# Nanobody variants against peptidyl-prolyl cis-trans isomerase C

Target, peptidyl-prolyl cis-trans isomerase C: MARATARHILVASEDKCNELKSAIEGGADFAQLAKDNSTCPSGRSGGDLGSFGPGQMVKEFDTVVFSAPVGVVQGPVKTQFGYHLLEVTSRQD

Starting nanobody: EVKLVESGGGLVQPGGSLRLSCAASGFTFILRSMGWYRQTPGKQRDLVADIDTDGYTMYGDSVKGRFTISRDNTKNTVYLQMNSLKPEDTAVYYCAAAKNRFARDRYWGQGTQVTVSS

Co-folded model of the target and the binder:
């Protein structure tokens, strides 16, 4: 069965999400930006979402996590909570 | 048997307040994120509020500043305080329980009707 680990940053606006994405692509540390900016409590642990298989998380995360390259920040991803950056940290296919 | 029983719904005038309660049984309450969702006919259930196992809360944009979610782990109960109610808040309100706020699978209550009308 496929499994993945991932991390995320949640912000209230698409503009802020794009700003943080550009910073990460320019070399900023994802985990530190999660601690400084994420409105989700997981930000305190660098945005860690833990381990999950296909279909266990909301569809918006599932689609991205099981298709994107490992280690490459993705987003903005819109959920009912706001705008997310997502990054797959490991995946077993 | 998992049970989530909502109460506290009703008819209220615009600007009024209601407090919803959800009594939970049949699962380990302190290990679940709890939430309130609402649904109008023909639409999907929308997030209203979520409270995780550590007590951190998150809200839908349309209710921020007006609604407050809370939980009492000694009574296995989650609450929704609804202030400054508007006609657009009219919906069936559902209590939900999940492993975490981003999980797809949820236990659902049967819902309680909230109607905001003059």
């Amino acid at each position: 069965m496929a499994r993945a680990t991932a991390r995320h940053i949640l912000v209230a606006s698409e503009d802020k999400c794009n700003e943080l994405k550009s910073a990460i692509e320019g070399g900023a540390d994802f985990a530190q930006l999660a601690k400084d900016n994420s409105t989700c409590p997981s930000g305190r642990s660098g945005g860690d979402l833990g381990s999950f298989g296909p279909g266990q998380m909301v569809k918006e995360f599932d689609t991205v996590v099981f298709s994107a390259p490992v280690g490459v920040v993705q987003g903005p991803v819109k959920t009912q909570f706001g705008y997310h950056l997502l990054e797959v940290t490991s995946r077993q296919d | 048997e998992v049970k989530l029983v909502e109460s506290g719904g009703g008819l209220v005038q615009p600007g009024g307040s209601l407090r919803l309660s959800c009594a939970a049984s049949g699962f380990t309450f302190i290990l679940r994120s709890m939430g309130w969702y609402r649904q109008t006919p023909g639409k999907q259930r929308d997030l209203v509020a979520d409270i995780d196992t550590d007590g951190y809360t998150m809200y839908g944009d349309s209710v921020k500043g007006r609604f407050t979610i809370s939980r009492d782990n000694t009574k296995n109960t989650v609450y929704l305080q609804m202030n400054s109610l508007k006609p657009e808040d009219t919906a069936v309100y559902y209590c939900a329980a999940a492993k975490n706020r981003f999980a797809r699978d949820r236990y659902w209550g049967q819902g309680t009707q909230v109607t905001v009308s003059s």

The site centered on a target pocket lined by His8, Cys40, Leu49, Phe61, Phe81 and His84. Around it lay the Gly55–Val58 loop and helical segments carrying Pro41, Arg44 and Asp62. The nanobody approached with CDR3, CDR2 and part of its framework.

Numbering is sequential along each chain and follows no antibody scheme. All structures and changes in binding here were computed, and none was measured.

## CDR3 along the Gly55–Val58 loop

Round 1 tested R104M. The binder's Arg104 rested against target Gly55, hydrogen-bonded to the backbones of Gln56 and Met57, and formed a salt bridge with Asp62. Predicted affinity decreased sharply. The variant could not be placed reliably on the target, probably because methionine offers neither the charge nor the side-chain hydrogen bond donors of arginine.

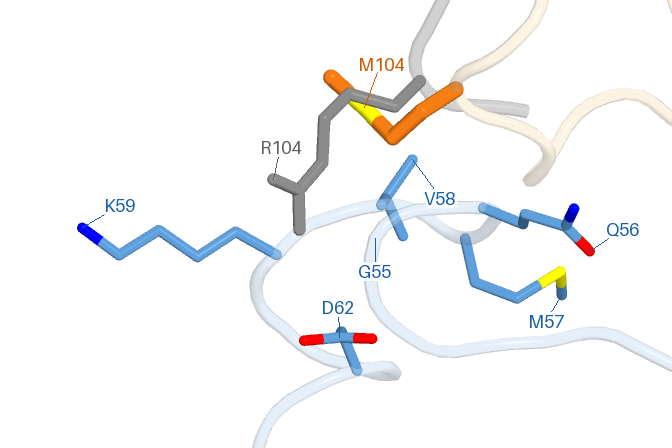
R104M beside target Gly55, Gln56, Met57 and Asp62, with the old side chain gray, the new one orange and target residues blue. Each close-up shows one of several predicted models, with close polar atoms joined by dashes; the text goes by what most predictions agree on, which may be fewer bonds.

Round 2 made A103M next door, where alanine only grazed target Gln56, Met57 and Val58. This variant was predicted to bind far more weakly, with no dependable bound structure. Both neighboring binder residues made backbone hydrogen bonds to the target, so extra bulk between them may have disturbed that pairing.

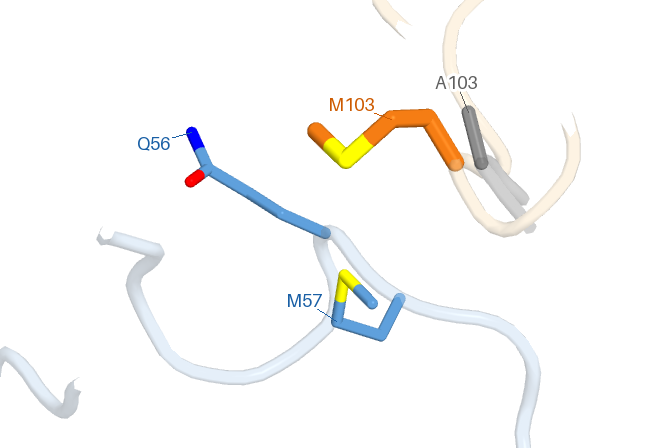
A103M next to target Gln56 and Met57.

## The rim around Pro41

Round 3 introduced Y56D in CDR2, where tyrosine lay against target Pro41 and hydrogen-bonded to Arg44. The mutation was predicted to boost binding, and this variant became the current lead. Asp56 kept the Pro41 contact and formed a salt bridge with Arg44, and that charge pairing likely explains the gain. Nearby, binder Met58 gained contacts with target Cys40 and Pro41, and binder Arg101 also reached Pro41, while binder Asp50 lost touch with target Phe81.

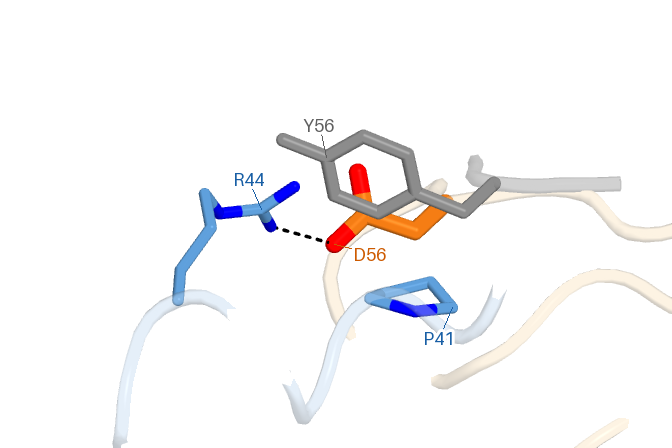
Y56D with target Pro41 and Arg44.

In round 4, R101M replaced a CDR3 arginine that touched target Pro41 and Phe81. Predicted affinity decreased. Met101 retained only the Phe81 contact, and binder Lys99 gained a hydrogen bond to the target's Ser51 backbone but came near its like-charged Arg3. Lost packing and repulsion may both have contributed.

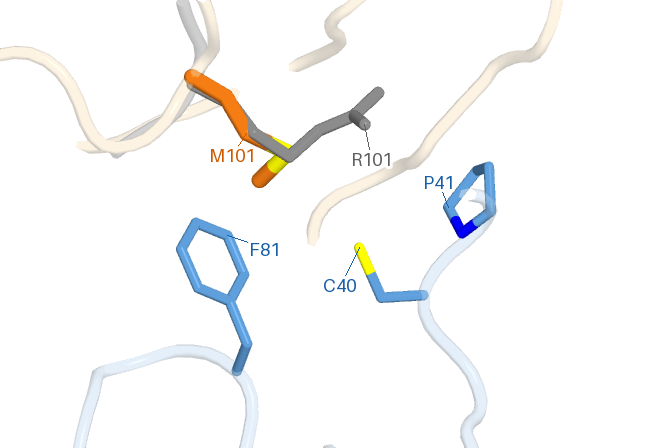
R101M near target Cys40, Pro41 and Phe81.

## CDR3 on either side of Met57

Round 5 tried R104T, again replacing the arginine that linked the target's loop backbone with Asp62. It was predicted to be very harmful, and no trustworthy complex emerged. With both a hydrophobic and a small polar substitute faring so badly, arginine's combination of reach, charge and hydrogen bonding appeared important.

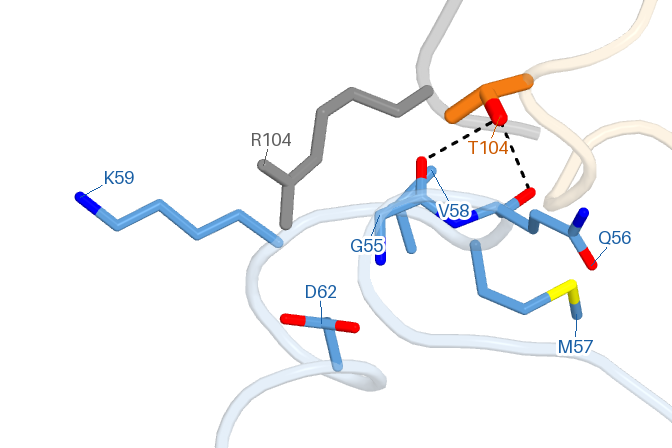
R104T alongside target Gly55 through Lys59 and Asp62.

Round 6, A103G, removed the methyl group from the alanine brushing target Gln56, Met57 and Val58. The change was predicted to diminish binding. Glycine kept those faint contacts, while packing against target Met57 shifted from binder Phe102 to Asn100. A floppier backbone is a plausible cause, which would make alanine a compromise between bulk and flexibility.

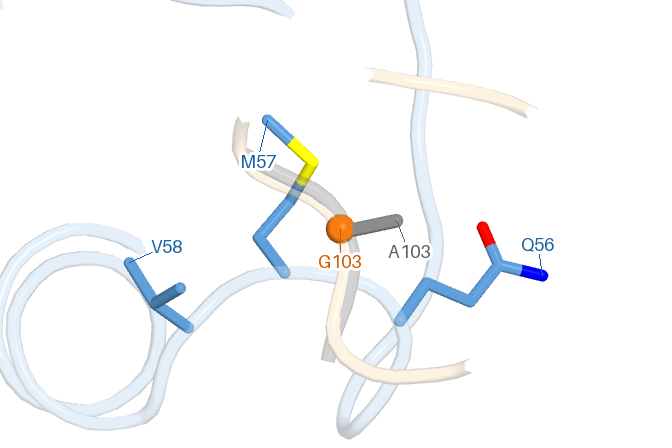
A103G beside target Gln56, Met57 and Val58.

Round 7 tested N100R at an asparagine that hardly reached target Met57. Predicted affinity increased, and the current lead became Y56D/N100R. Arg100 lay along Met57 and hydrogen-bonded to the backbones of target Leu49 and Ser51, suggesting that its length brought unused acceptors within reach. In the framework, Tyr37 gained contacts with target Gln80 and Phe81, although binder Arg101 and Phe102 lost theirs with target Phe81 and Met57, respectively.

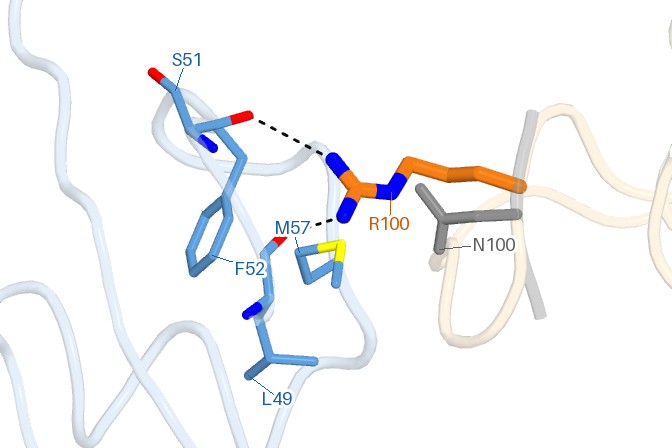
N100R with target Leu49, Ser51, Phe52 and Met57.

Round 8 made R100K, exchanging the arginine that engaged target Leu49, Ser51 and Met57. The lysine variant was predicted to bind more weakly. It still touched Met57 but made neither hydrogen bond. Positive charge alone was apparently no substitute for a guanidinium group, whose spread-out donors can serve separate carbonyls.

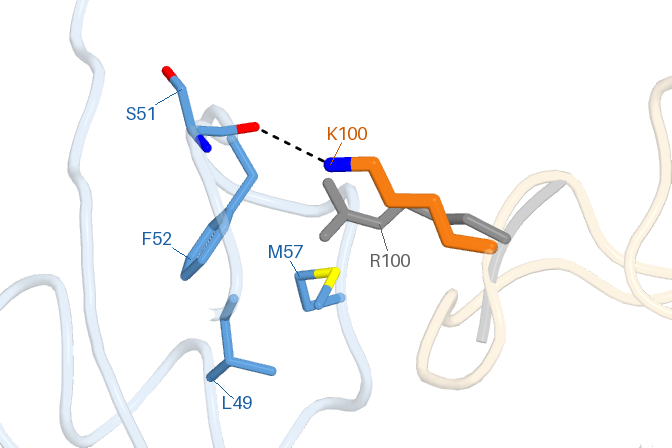
R100K near target Leu49, Ser51 and Met57.

## The pocket and its edges

In round 9, F102S changed the residue seated among target His8, Cys40, Leu49, Phe61, Phe81 and His84, with its backbone hydrogen-bonded to that of Val58. Predicted affinity decreased steeply, and the binding arrangement became uncertain. Serine presumably left this largely hydrophobic pocket unfilled.

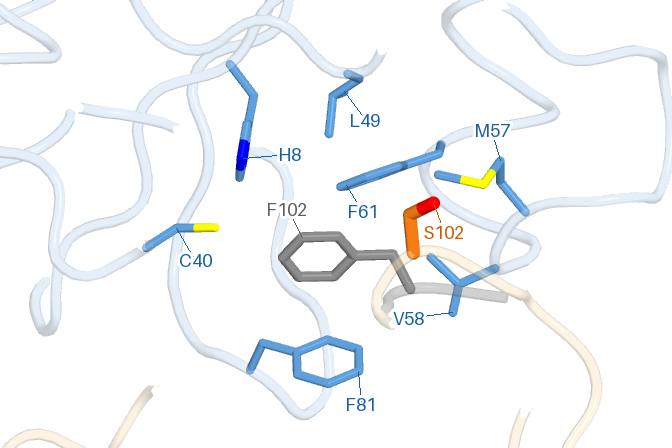
F102S laid onto the earlier design's pose, among target His8, Cys40, Leu49, Phe61 and Phe81.

Round 10 tried R100L at the arginine bonded to the target's Leu49 and Ser51 backbones and resting on Met57. It was predicted to be harmful. Leucine made no hydrogen bonds there and only skimmed Met57, and framework Arg45 lost its hydrogen bond to target Gln80. Together with the lysine result, this pointed to arginine's hydrogen bonds as the useful feature.

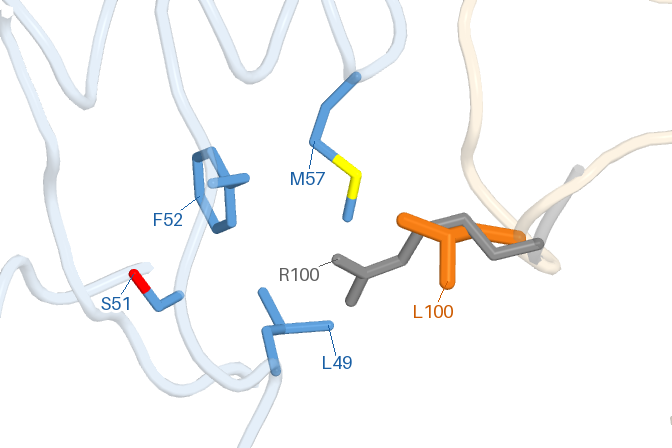
R100L beside target Leu49, Ser51 and Met57.

Round 11, D56E, lengthened the CDR2 acid that touched target Pro41 and paired with Arg44. Predicted affinity was essentially unchanged, and the current lead kept aspartate. Glutamate preserved both interactions, so charge seemed to matter more here than exact length.

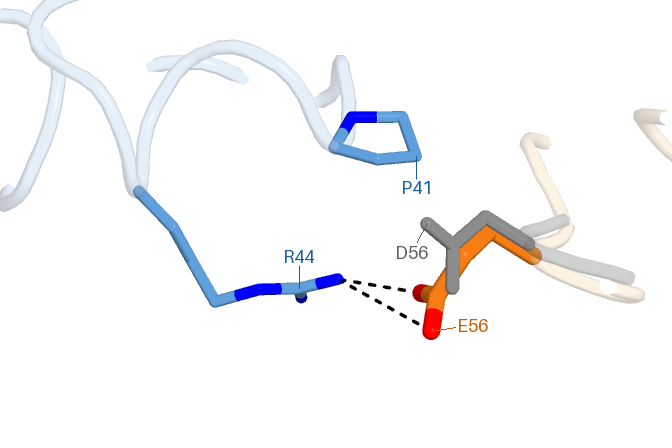
D56E with target Pro41 and Arg44.

## Position 103 against the target loop

Round 12 introduced A103L where alanine lightly met target Gln56, Met57 and Val58. The variant was predicted to bind more weakly. Leucine packed against Gln56, but binder Arg100 and Arg104 both stopped packing against target Met57. The larger side chain seemed to gain its contact at its neighbors' expense.

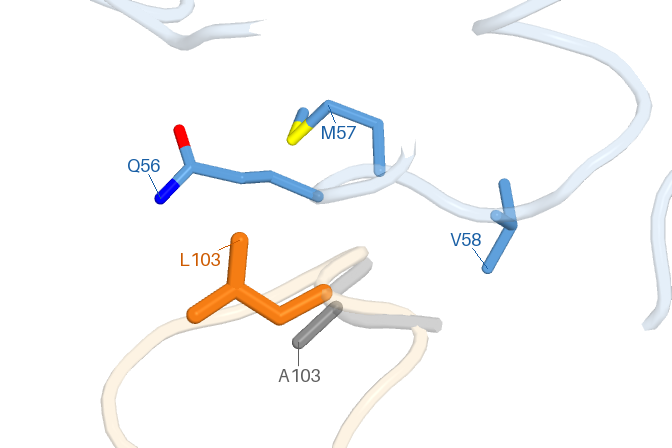
A103L against target Gln56, Met57 and Val58.

Round 13 repeated A103G at the same glancing contact with the target loop, now with binder Arg100 present. This time predicted affinity decreased greatly. The contacts were unchanged and did not explain the loss, though added flexibility remained a possibility.

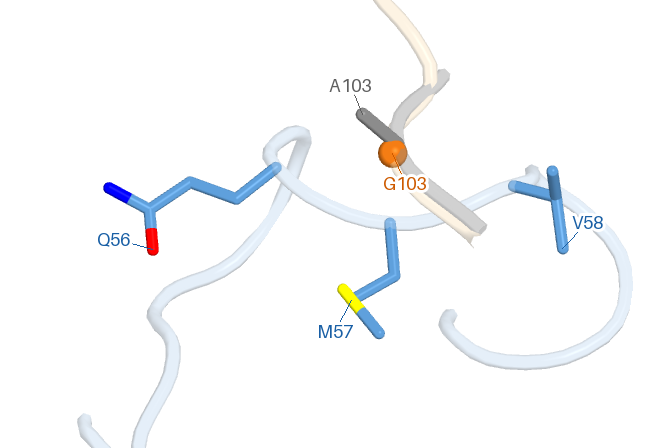
A103G with target Gln56, Met57 and Val58.

## CDR1 and the pocket

Round 14 made S33N in CDR1, at a serine with no persistent target contact. The variant was predicted to bind more tightly, making S33N/Y56D/N100R the current lead. Asn33 made no lasting contact either, so the interface offered no explanation. An indirect effect on the binder's loops is only a guess.

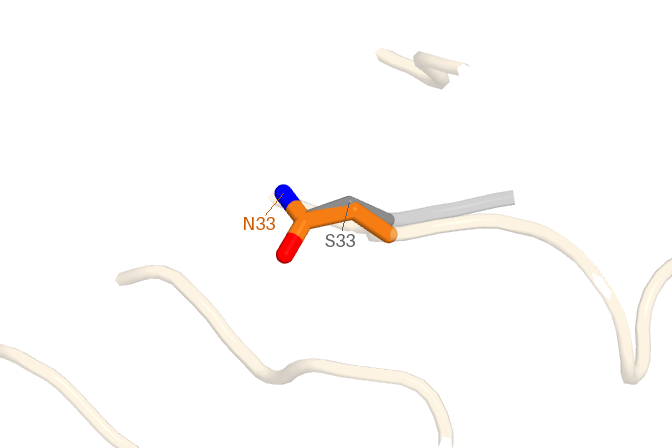
S33N, with no target residue close enough to draw.

Round 15 tested F102A on the ring that occupied the target pocket beside His8, Phe61 and Phe81. It was predicted to diminish binding severely, leaving no reliable docked structure. Like serine, alanine was probably too small to fill the space.

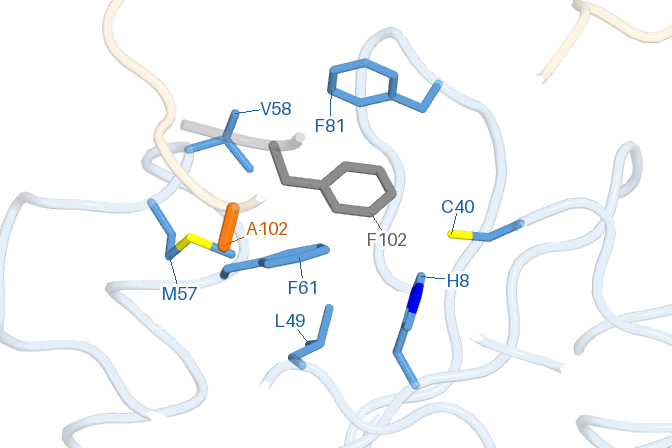
F102A laid onto the earlier design's pose, with target His8, Cys40, Leu49, Phe61 and Phe81.

Round 16, F102Y, added a hydroxyl to that same pocket-bound ring. The mutation was predicted to be harmless but no real help, so phenylalanine stayed. Tyrosine reproduced the pocket contacts and the backbone bond to target Val58, suggesting that the aromatic ring was what counted.

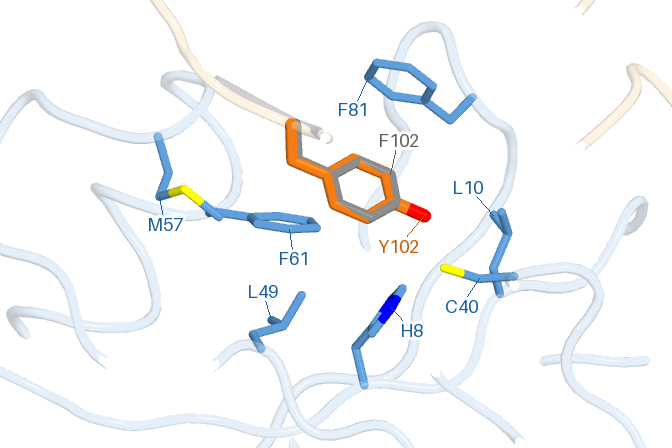
F102Y among target His8, Leu10, Cys40, Leu49, Phe61 and Phe81.

## The whole interface

The best design was S33N/Y56D/N100R. It was predicted to bind far more tightly than the starting nanobody, with a confidently modelled interface.

Its sequence: EVKLVESGGGLVQPGGSLRLSCAASGFTFILRNMGWYRQTPGKQRDLVADIDTDGDTMYGDSVKGRFTISRDNTKNTVYLQMNSLKPEDTAVYYCAAAKRRFARDRYWGQGTQVTVSS

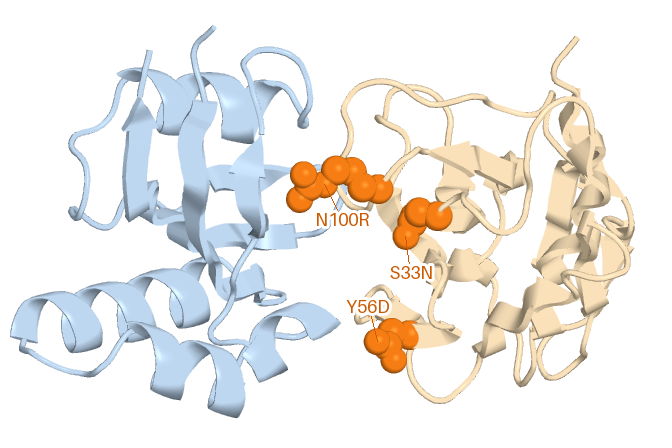
The final complex, with the target pale blue, the binder pale orange and the side chains that differ from the start as orange spheres.

The predictions favored an interface built around CDR3. Binder position 102 needed an aromatic ring, phenylalanine or tyrosine, to fill the pocket. Arginines suited both flanks, with Arg100 reaching the target backbone at Leu49 and Ser51, and Arg104 gripping the target's loop and Asp62. Alanine was the best residue tried at 103.

Outside CDR3, the predictions favored either acid at binder position 56, opposite target Arg44, and asparagine at 33 for unclear reasons. Binder Tyr37, Arg45, Leu47 and Met58 covered the target's Gln80–Phe81 patch, though their importance went untested. The changes to avoid, by these predictions, were small residues at 102, bulk or glycine at 103, and replacing arginine at 100, 101 or 104, even with lysine in the case of 100.